The starting design was a 66-residue minibinder whose two helices lay against a DUF3558 family protein from an unclassified Amycolatopsis. Every structure and binding outcome described here was computed, not measured.

Target sequence: MKWRYLKRVIVAAAVSLSVAACTGNVDGSAKPDPAPSPSSAANTSNPLSGIAPCTTLDQVVSGQGFSPAVPTVADSEHSCRVHKDVQGATPALDISLSLHDGQNYKANIRNPSQASSGSVGPRAAIEEAEPLNVKGDCDVSLEVKPNSKATVGVSTDTTDNACKTAESLAEKLEPLLPKNT

Starting binder sequence: SIKEELEEIEEIFNEIFDELEEIVKELREIVGGNEEAIEELEILEKLIINMHRIFMERLEKLKQAL

Predicted complex (target, then binder):
């Protein structure tokens, strides 16, 4: 009973955090790219439109004891997640899959000092450790040509475990994606 | 007992994080098709999920220490 009033106070505090004035973007020290890439704003191909995010995530994590994938709240049409609770000494594990047509695989890197380029099979990939500066997070994004991406996000006890898990899941995801031919 | 009190606290945190998810759901309806706002809401949802995981892990370690 006395906790009902606490819920109202917490809700009010959470809503007041939603509007911060834009602080300037951090200047990047990335090497300039001498070849200008044309904007694709008007001419979007949708290679991922036939792929269901939750079904695909269920396939990727099949047989590992996860609950069924559910859409995320913020981007339910493109993103799904699975969860596995802590079990004794085994840490909790959250995995997400996001499929975005019209976004380059390097788009929206938030922690560039912790990002590294690589490959998963024949696909270009980028791994971002702690994209929100929170320990235990790691994202791996796979290129889907012409201008789309698939992102596996993992949250668990340590960033090293999250990145290793994201890399392993990205390898399972890669053959389910449209070929980059 | 201390363990019973910790389990009650765990339930309270679960209720708090359930309410935060409901706020994200309400915000999702407000932002509509604004792609920039959707992106920021995705960040908020991920932060809530991370915070919930971290709290539960810390509570579990506290229970094991007792």
């Amino acid at each position: 009973m006395k906790w009902r009033y606490l819920k109202r106070v917490i809700v009010a505090a959470a809503v007041s955090l939603s509007v911060a004035a834009c602080t300037g973007n951090v200047d990047g020290s990335a090497k300039p790219d001498p070849a200008p890439s044309p904007s694709s704003a008007a001419n979007t191909s949708n290679p991922l439109s036939g792929i269901a995010p939750c079904t695909t995530l269920d396939q990727v994590v099949s047989g590992q004891g996860f609950s069924p994938a559910v859409p995320t709240v913020a981007d339910s049409e493109h993103s799904c997640r699975v969860h596995k609770d802590v079990q004794g000494a085994t840490p909790a594990l959250d995995i997400s899959l996001s499929l975005h047509d019209g976004q380059n695989y390097k788009a929206n890197i938030r922690n560039p000092s912790q990002a590294s380029s690589g490959s998963v099979g024949p696909r270009a990939a980028i791994e971002e450790a702690e994209p929100l500066n929170v320990k235990g997070d790691c994202d791996v994004s796979l290129e889907v040509k012409p201008n789309s991406k698939a992102t596996v996000g993992v949250s668990t006890d340590t960033t090293d475990n999250a990145c290793k898990t994201a890399e392993s899941l990205a390898e399972k995801l890669e053959p389910l994606l449209p070929k980059n031919t | 007992s201390i363990k019973e009190e910790l389990e009650e606290i765990e339930e309270i945190f679960n209720e708090i994080f359930d309410e935060l998810e409901e706020i994200v759901k309400e915000l999702r309806e407000i932002v509509g098709g604004n792609e920039e706002a959707i992106e920021e809401l995705e960040i908020l949802e991920k932060l809530i999920i991370n915070m919930h995981r971290i709290f539960m892990e810390r509570l579990e370690k506290l229970k094991q220490a007792l």

The binder's first helix met the target's N-terminal stretch and the loop carrying Val73 and Ala74. Its second helix ran from that loop across the target's strands, reaching Arg81, Asp137, Asp139 and Ser155. Each variant was made from the current lead, initially this design. Substituted residues always belong to the binder, and the partners they touch belong to the target.

## Variant 1: I12L and E15F

Ile12 rested against the target's Trp3, and Glu15 formed a salt bridge with Lys7. The predicted verdict on I12L with E15F was essentially unchanged binding, so the starting design stayed. Leu12 kept the Trp3 contact, while Phe15 only grazed Trp3 and Leu6. The lost salt bridge apparently contributed little.

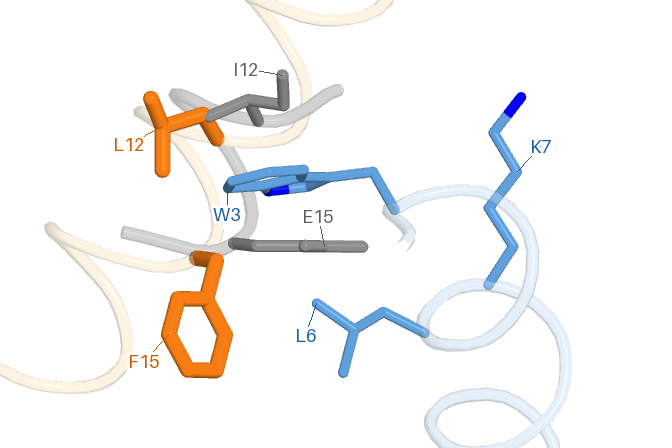
E15F and I12L near target Trp3, Leu6 and Lys7, with old side chains in gray, new ones in orange and target residues in blue. Here and below, any dashes link polar atoms that lie close in one sampled model; only those that persist from model to model count as bonds in the text.

## Variant 2: I16L and I23Y

Ile16 touched the target's Ile10, and Ile23 touched Val11. In summary, I16L with I23Y was a neutral change in the model and was not kept. Leu16 had no lasting partner, whereas the larger Tyr23 spread over Val11, Ala12 and Val15. Either the effects cancelled or this hydrophobic stretch offered little grip.

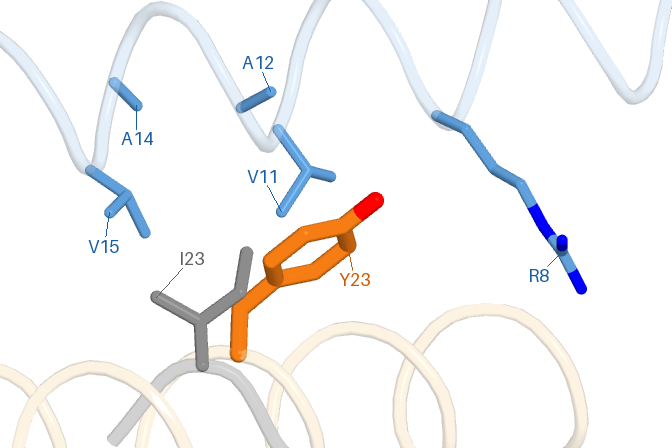
I23Y beside target Val11, Ala12 and Val15.

## Variant 3: E21D and N50Q

Glu21 skimmed the target's Val73, while Asn50 touched Val134 and hydrogen-bonded to Asp137 and Ser155. Following E21D and N50Q, the binder was predicted to hold about as tightly as the current lead, which stayed. Asp21 lost contact. The longer amide of Gln50 kept Val134 and Asp137 but gave up Ser155, which bonded instead to the binder's Arg53, perhaps compensating.

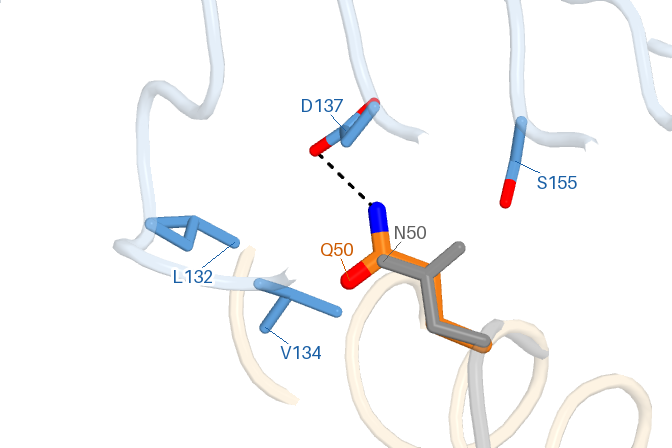
N50Q among target Val134, Asp137 and Ser155.

## Variant 4: I49H and E60Y

Ile49 leaned on the target's Arg81, and Glu60 had no regular partner. The computed verdict on I49H with E60Y was improved binding, and this became the current lead.

His49 stayed against Arg81 and added a hydrogen bond, which isoleucine's side chain cannot make. Tyr60 reached Val86 and bonded to the backbone of Gly88. The binder shifted, also bringing its Glu57 onto Val86. Both new rings combine flat surface with polar atoms, which plausibly suited these sites, but neither could be credited alone.

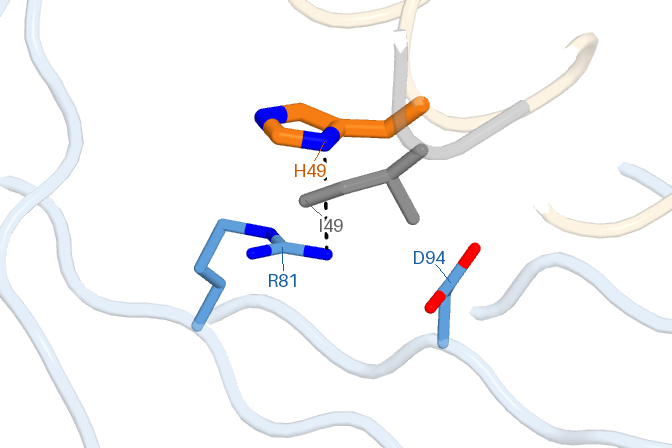
I49H beside target Arg81 and Asp94.

## Variant 5: E39Y and K46R

Glu39 brushed the target's Arg110, while Lys46 lay against Leu132 and formed salt bridges with Asp137 and Asp139. Taken together, E39Y and K46R were a predicted improvement and were carried forward.

Tyr39 settled against Asn108 and hydrogen-bonded to Arg110, and Arg46 kept the lysine's partners. The pose shifted, bringing the binder's Ile38 against the target's Asp75. Tyrosine's reach may have helped, as may arginine's broad charged tip, which suits neighbouring carboxylates.

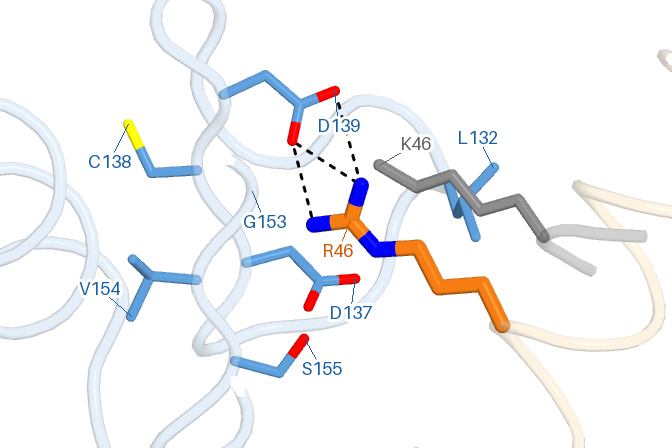
K46R among target Leu132, Asp137, Asp139 and Val154.

## Variant 6: R28I and Y39V

Arg28 touched the target's Ala74 and bonded to its backbone, while Tyr39 engaged Asn108 and Arg110. With R28I and Y39V, the binder was expected to bind less tightly, so both were dropped. Ile28 still touched Ala74, but Val39 hardly reached Arg110. Neither nonpolar side chain could supply its predecessor's hydrogen bond, a likely cause of the decline.

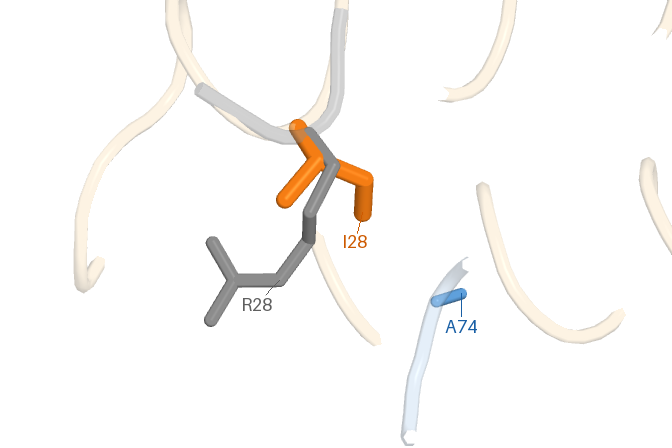
R28I beside target Ala74, with the old binder overlaid on the new pose.

## Variant 7: K25Y and L47W

Lys25 rested on the target's Val73, and Leu47 by now only skimmed Leu132 and Val134. The verdict on K25Y with L47W was little change in predicted binding, and the current lead stood. Tyr25 and Trp47 reproduced those contacts, while the binder's Asn50 and Met51 picked up Val134. The added bulk seemed to find no pocket to fill.

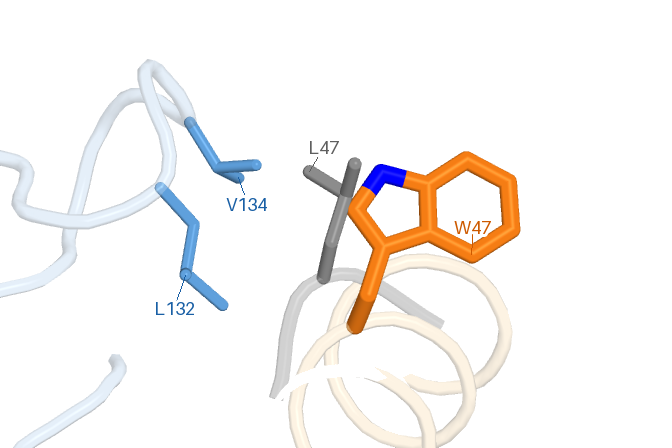
L47W beside target Leu132 and Val134.

## Variant 8: R46V and E57H

Arg46 touched the target's Leu132 and paired with Asp137 and Asp139. Glu57 lay against Val86 and Ala92, bonding to the latter's backbone. In summary, R46V with E57H was a large predicted setback and was discarded.

The binder adopted a different pose. Val46 merely grazed Asn108, while His57 met Ala92, Asp94, Ser155 and Thr156, hydrogen-bonding to Asp94. Removing the positive charge from the acidic pair probably cost an anchor, although the histidine may also have disturbed the fit.

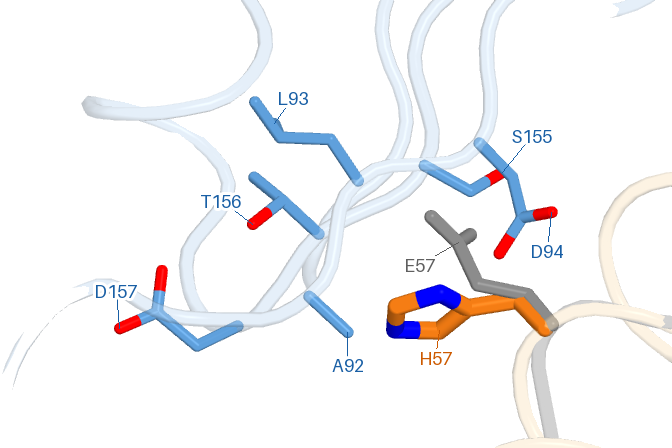
E57H near target Ala92, Asp94, Ser155 and Thr156, with the old binder overlaid on the new pose.

## Variant 9: E21L and I43V

Glu21 lightly touched the target's Val73, and Ile43 contacted Arg110 and Leu132. Following E21L and I43V, the binder was predicted to bind more tightly, and it became the current lead.

Leu21 remained marginal, and Val43 kept only Leu132. Elsewhere, the binder's Val24 gained Ala74, and its Arg46 bonded to the backbone of Val154. A smaller residue at 43 may have let the helix settle, and leucine favors helices, but the substituted residues' own contacts did not explain the gain.

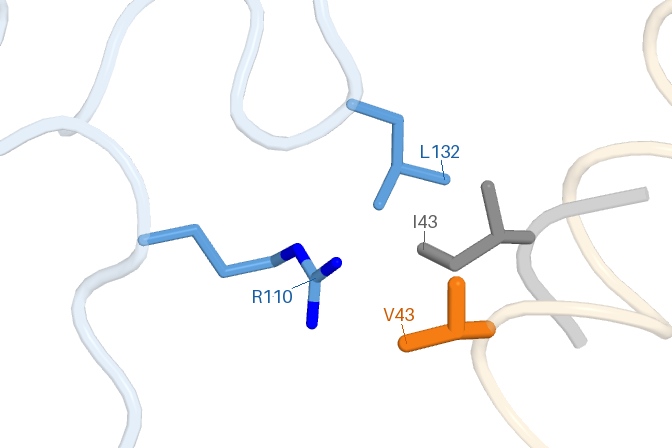
I43V beside target Arg110 and Leu132.

## Variant 10: E42R and L47Y

Glu42 touched the target's Ala74 and bonded to Ser79, but sat against the like-charged Asp75. Leu47 touched Leu132. The modelled verdict on E42R with L47Y was about equal binding, so neither was kept.

Arg42 formed a salt bridge with Asp75 and bonded to His100, while Tyr47 added Val134 and a bond to the Leu132 backbone. However, the binder's Ile38 left Asp75 and its Arg46 lost the Val154 bond, possibly offsetting the better charge match.

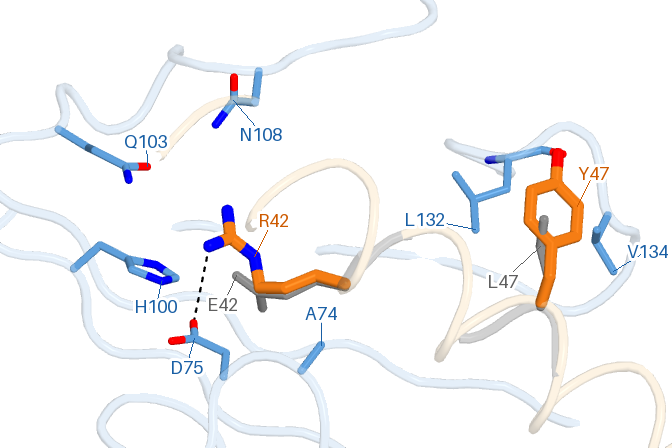
E42R and L47Y with target Asp75, His100, Leu132 and Val134.

## Variant 11: I30V and H49Q

Ile30 made no consistent contact, and His49 lay hydrogen-bonded against the target's Arg81. Overall, I30V with H49Q was computed to be neutral, leaving the current lead in place. Val30 stayed clear of the target, and Gln49 touched Arg81 without the hydrogen bond, suggesting that this bond was dispensable.

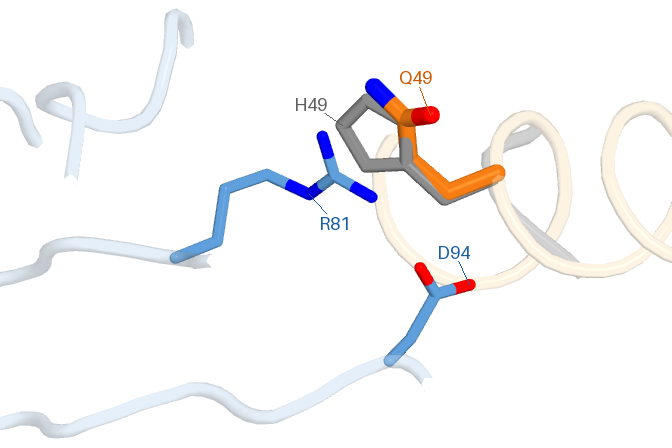
H49Q beside target Arg81 and Asp94.

## Variant 12: N50D and Y60E

Asn50 bonded to the target's Asp137 and Ser155, while Tyr60 lay along Val86 and Gly88, bonding to the glycine's backbone. After N50D and Y60E, the binder was expected to hold about as tightly as the current lead, which was retained.

Asp50 kept Ser155 and touched Val134, but placed a negative charge beside Asp137. The binder's Arg46 made further contact with Asp137 and Ser155, perhaps buffering the repulsion. Glu60 still reached Val86, so tyrosine did not appear essential there.

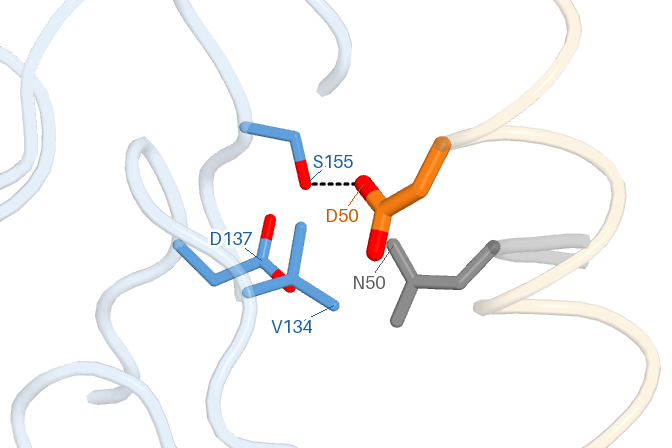
N50D among target Val134, Asp137 and Ser155.

## Variant 13: E8F and V24G

Glu8 had no stable partner, whereas Val24 sat against the target's Val73 and Ala74. The predicted verdict on E8F with V24G was greatly reduced binding, and the pair was rejected. Phe8 found no partner either, and Gly24 scarcely met Val73. Glycine removes hydrophobic surface and tends to destabilize helices, making it the likelier cause, though it was not tested alone.

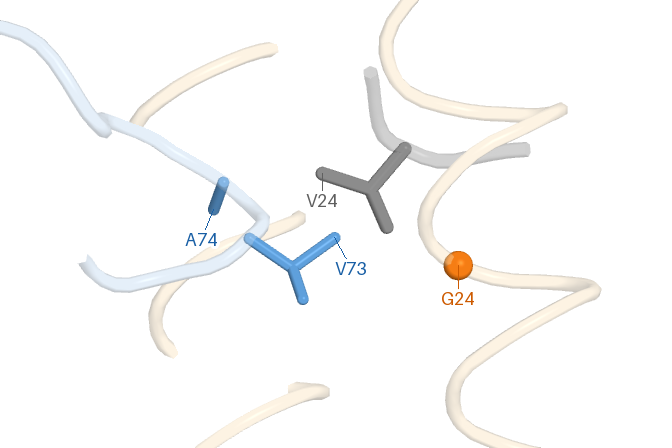
V24G beside target Val73 and Ala74.

## Variant 14: E19W and E57M

Glu19 no longer contacted the target reliably, while Glu57 touched Val86 and Ala92 and bonded to the Ala92 backbone. In summary, E19W with E57M was a modelled setback and was not kept. Trp19 reached Ile10, but Met57 only brushed Val86, and the binder's Arg46 lost its Val154 bond. A contact with the N-terminal stretch apparently could not replace those made by the second helix.

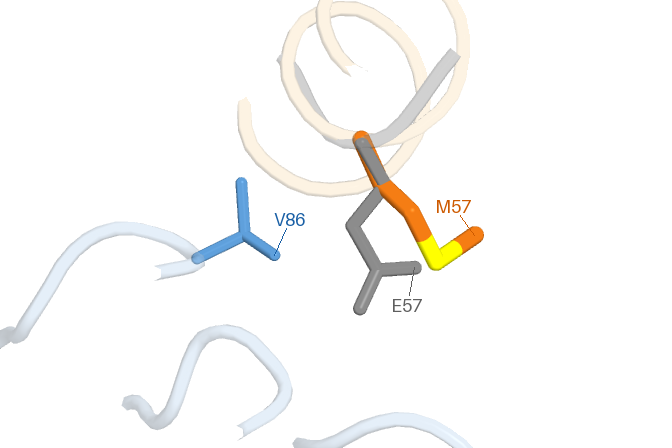
E57M beside target Val86, with the old binder overlaid on the new pose.

## Variant 15: Y39E and N50D

Tyr39 lay against the target's Asn108, bonding to its backbone and to Arg110. Asn50 bonded to Asp137 and Ser155. Following Y39E and N50D, the binder was predicted to bind less tightly, so the current lead stayed.

Glu39 bonded to Gln103 and Asn108 but lost the ring contact and Arg110. Asp50 again sat beside Asp137. Because N50D had been tolerated alongside Y60E, losing Tyr39 was the more probable cause, consistent with variant 6.

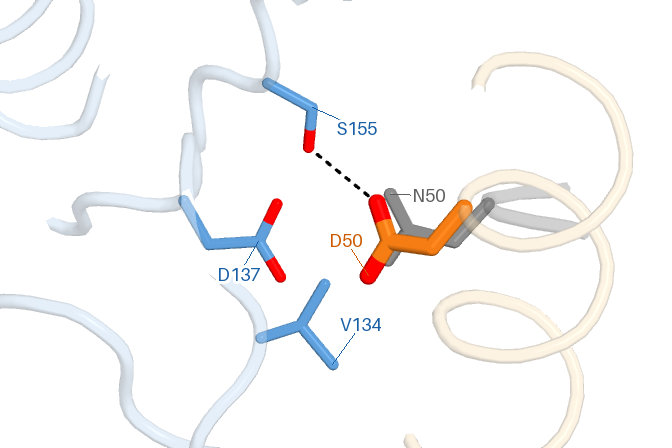
N50D near target Val134, Asp137 and Ser155.

## Variant 16: I9P and R53E

Ile9 was outside the interface. Arg53 touched the target's Ala92, Ser155 and Thr156, paired with Asp94 and bonded to the Thr156 backbone. The computed verdict on I9P with R53E was far weaker binding, and both were discarded.

Pro9 made no contact. Glu53 kept only Ala92 and approached the like-charged Asp85, while the binder's Glu57 lost its hold. Reversing a charge in acidic surroundings was probably costly, but proline could also have disrupted the first helix.

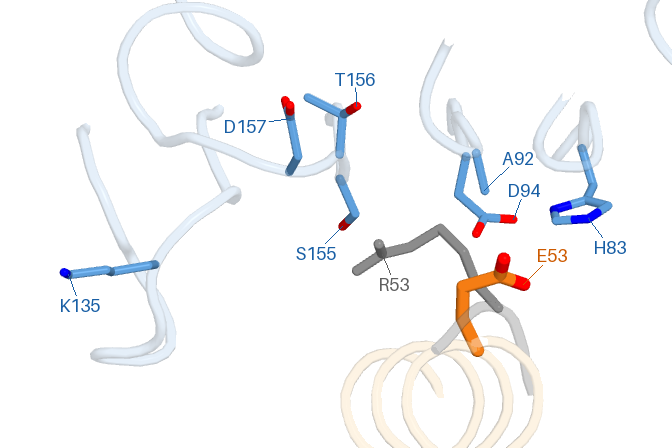
R53E among target Ala92, Asp94, Ser155 and Thr156.

## Variant 17: I12K and E42W

Ile12 had by now lost steady contact, and Glu42 touched the target's Ala74 and Asp75 while bonding to Ser79. Together, I12K and E42W were a predicted setback and were dropped. Lys12 found no partner. Trp42 kept a Ser79 bond but traded Ala74 and Asp75 for Thr72. Since flexible arginine had been tolerated here, the rigid indole may have fitted poorly.

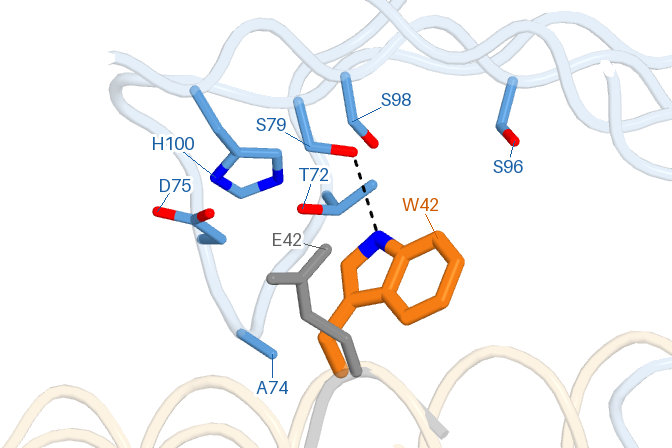
E42W among target Thr72, Ala74, Asp75 and Ser79.

## What the predictions favor

The best design was variant 9, carrying E21L, E39Y, I43V, K46R, I49H and E60Y. It was predicted to bind far better than the starting design, with a confidently modelled interface.

Final binder sequence: SIKEELEEIEEIFNEIFDELLEIVKELREIVGGNEEAIYELEVLERLIHNMHRIFMERLYKLKQAL

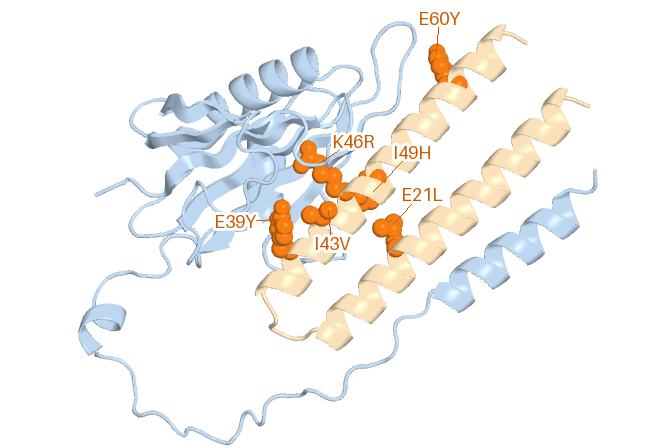
The whole final complex, with the target in pale blue, the binder in pale orange and side chains that differ from the start as orange spheres.

Because substitutions came in pairs, the preferences at individual positions remain inferences. The predictions favored an interface carried mainly by the second helix, with Arg46 facing the target's Asp137 and Asp139, and Arg53 facing Asp94. They also favored Tyr39 against Asn108 and Arg110, a small hydrophobic residue at 43 against Leu132, and Glu57 beside Ala92. At the target's Val73 and Ala74, the binder's Val24 supplied hydrophobic contact, while its Arg28 and the untested Glu45 supplied backbone hydrogen bonds.

Other binder positions were more forgiving: 42 accepted glutamate or arginine, 47 leucine or aromatics, 49 histidine or glutamine, 50 an amide or aspartate, and 60 tyrosine or glutamate. New contacts with the target's N-terminal stretch brought no evident predicted benefit. The models argued against removing the positive charge at 46 or 53, replacing Tyr39 or Glu57, placing tryptophan at 42, and putting glycine or proline within the first helix.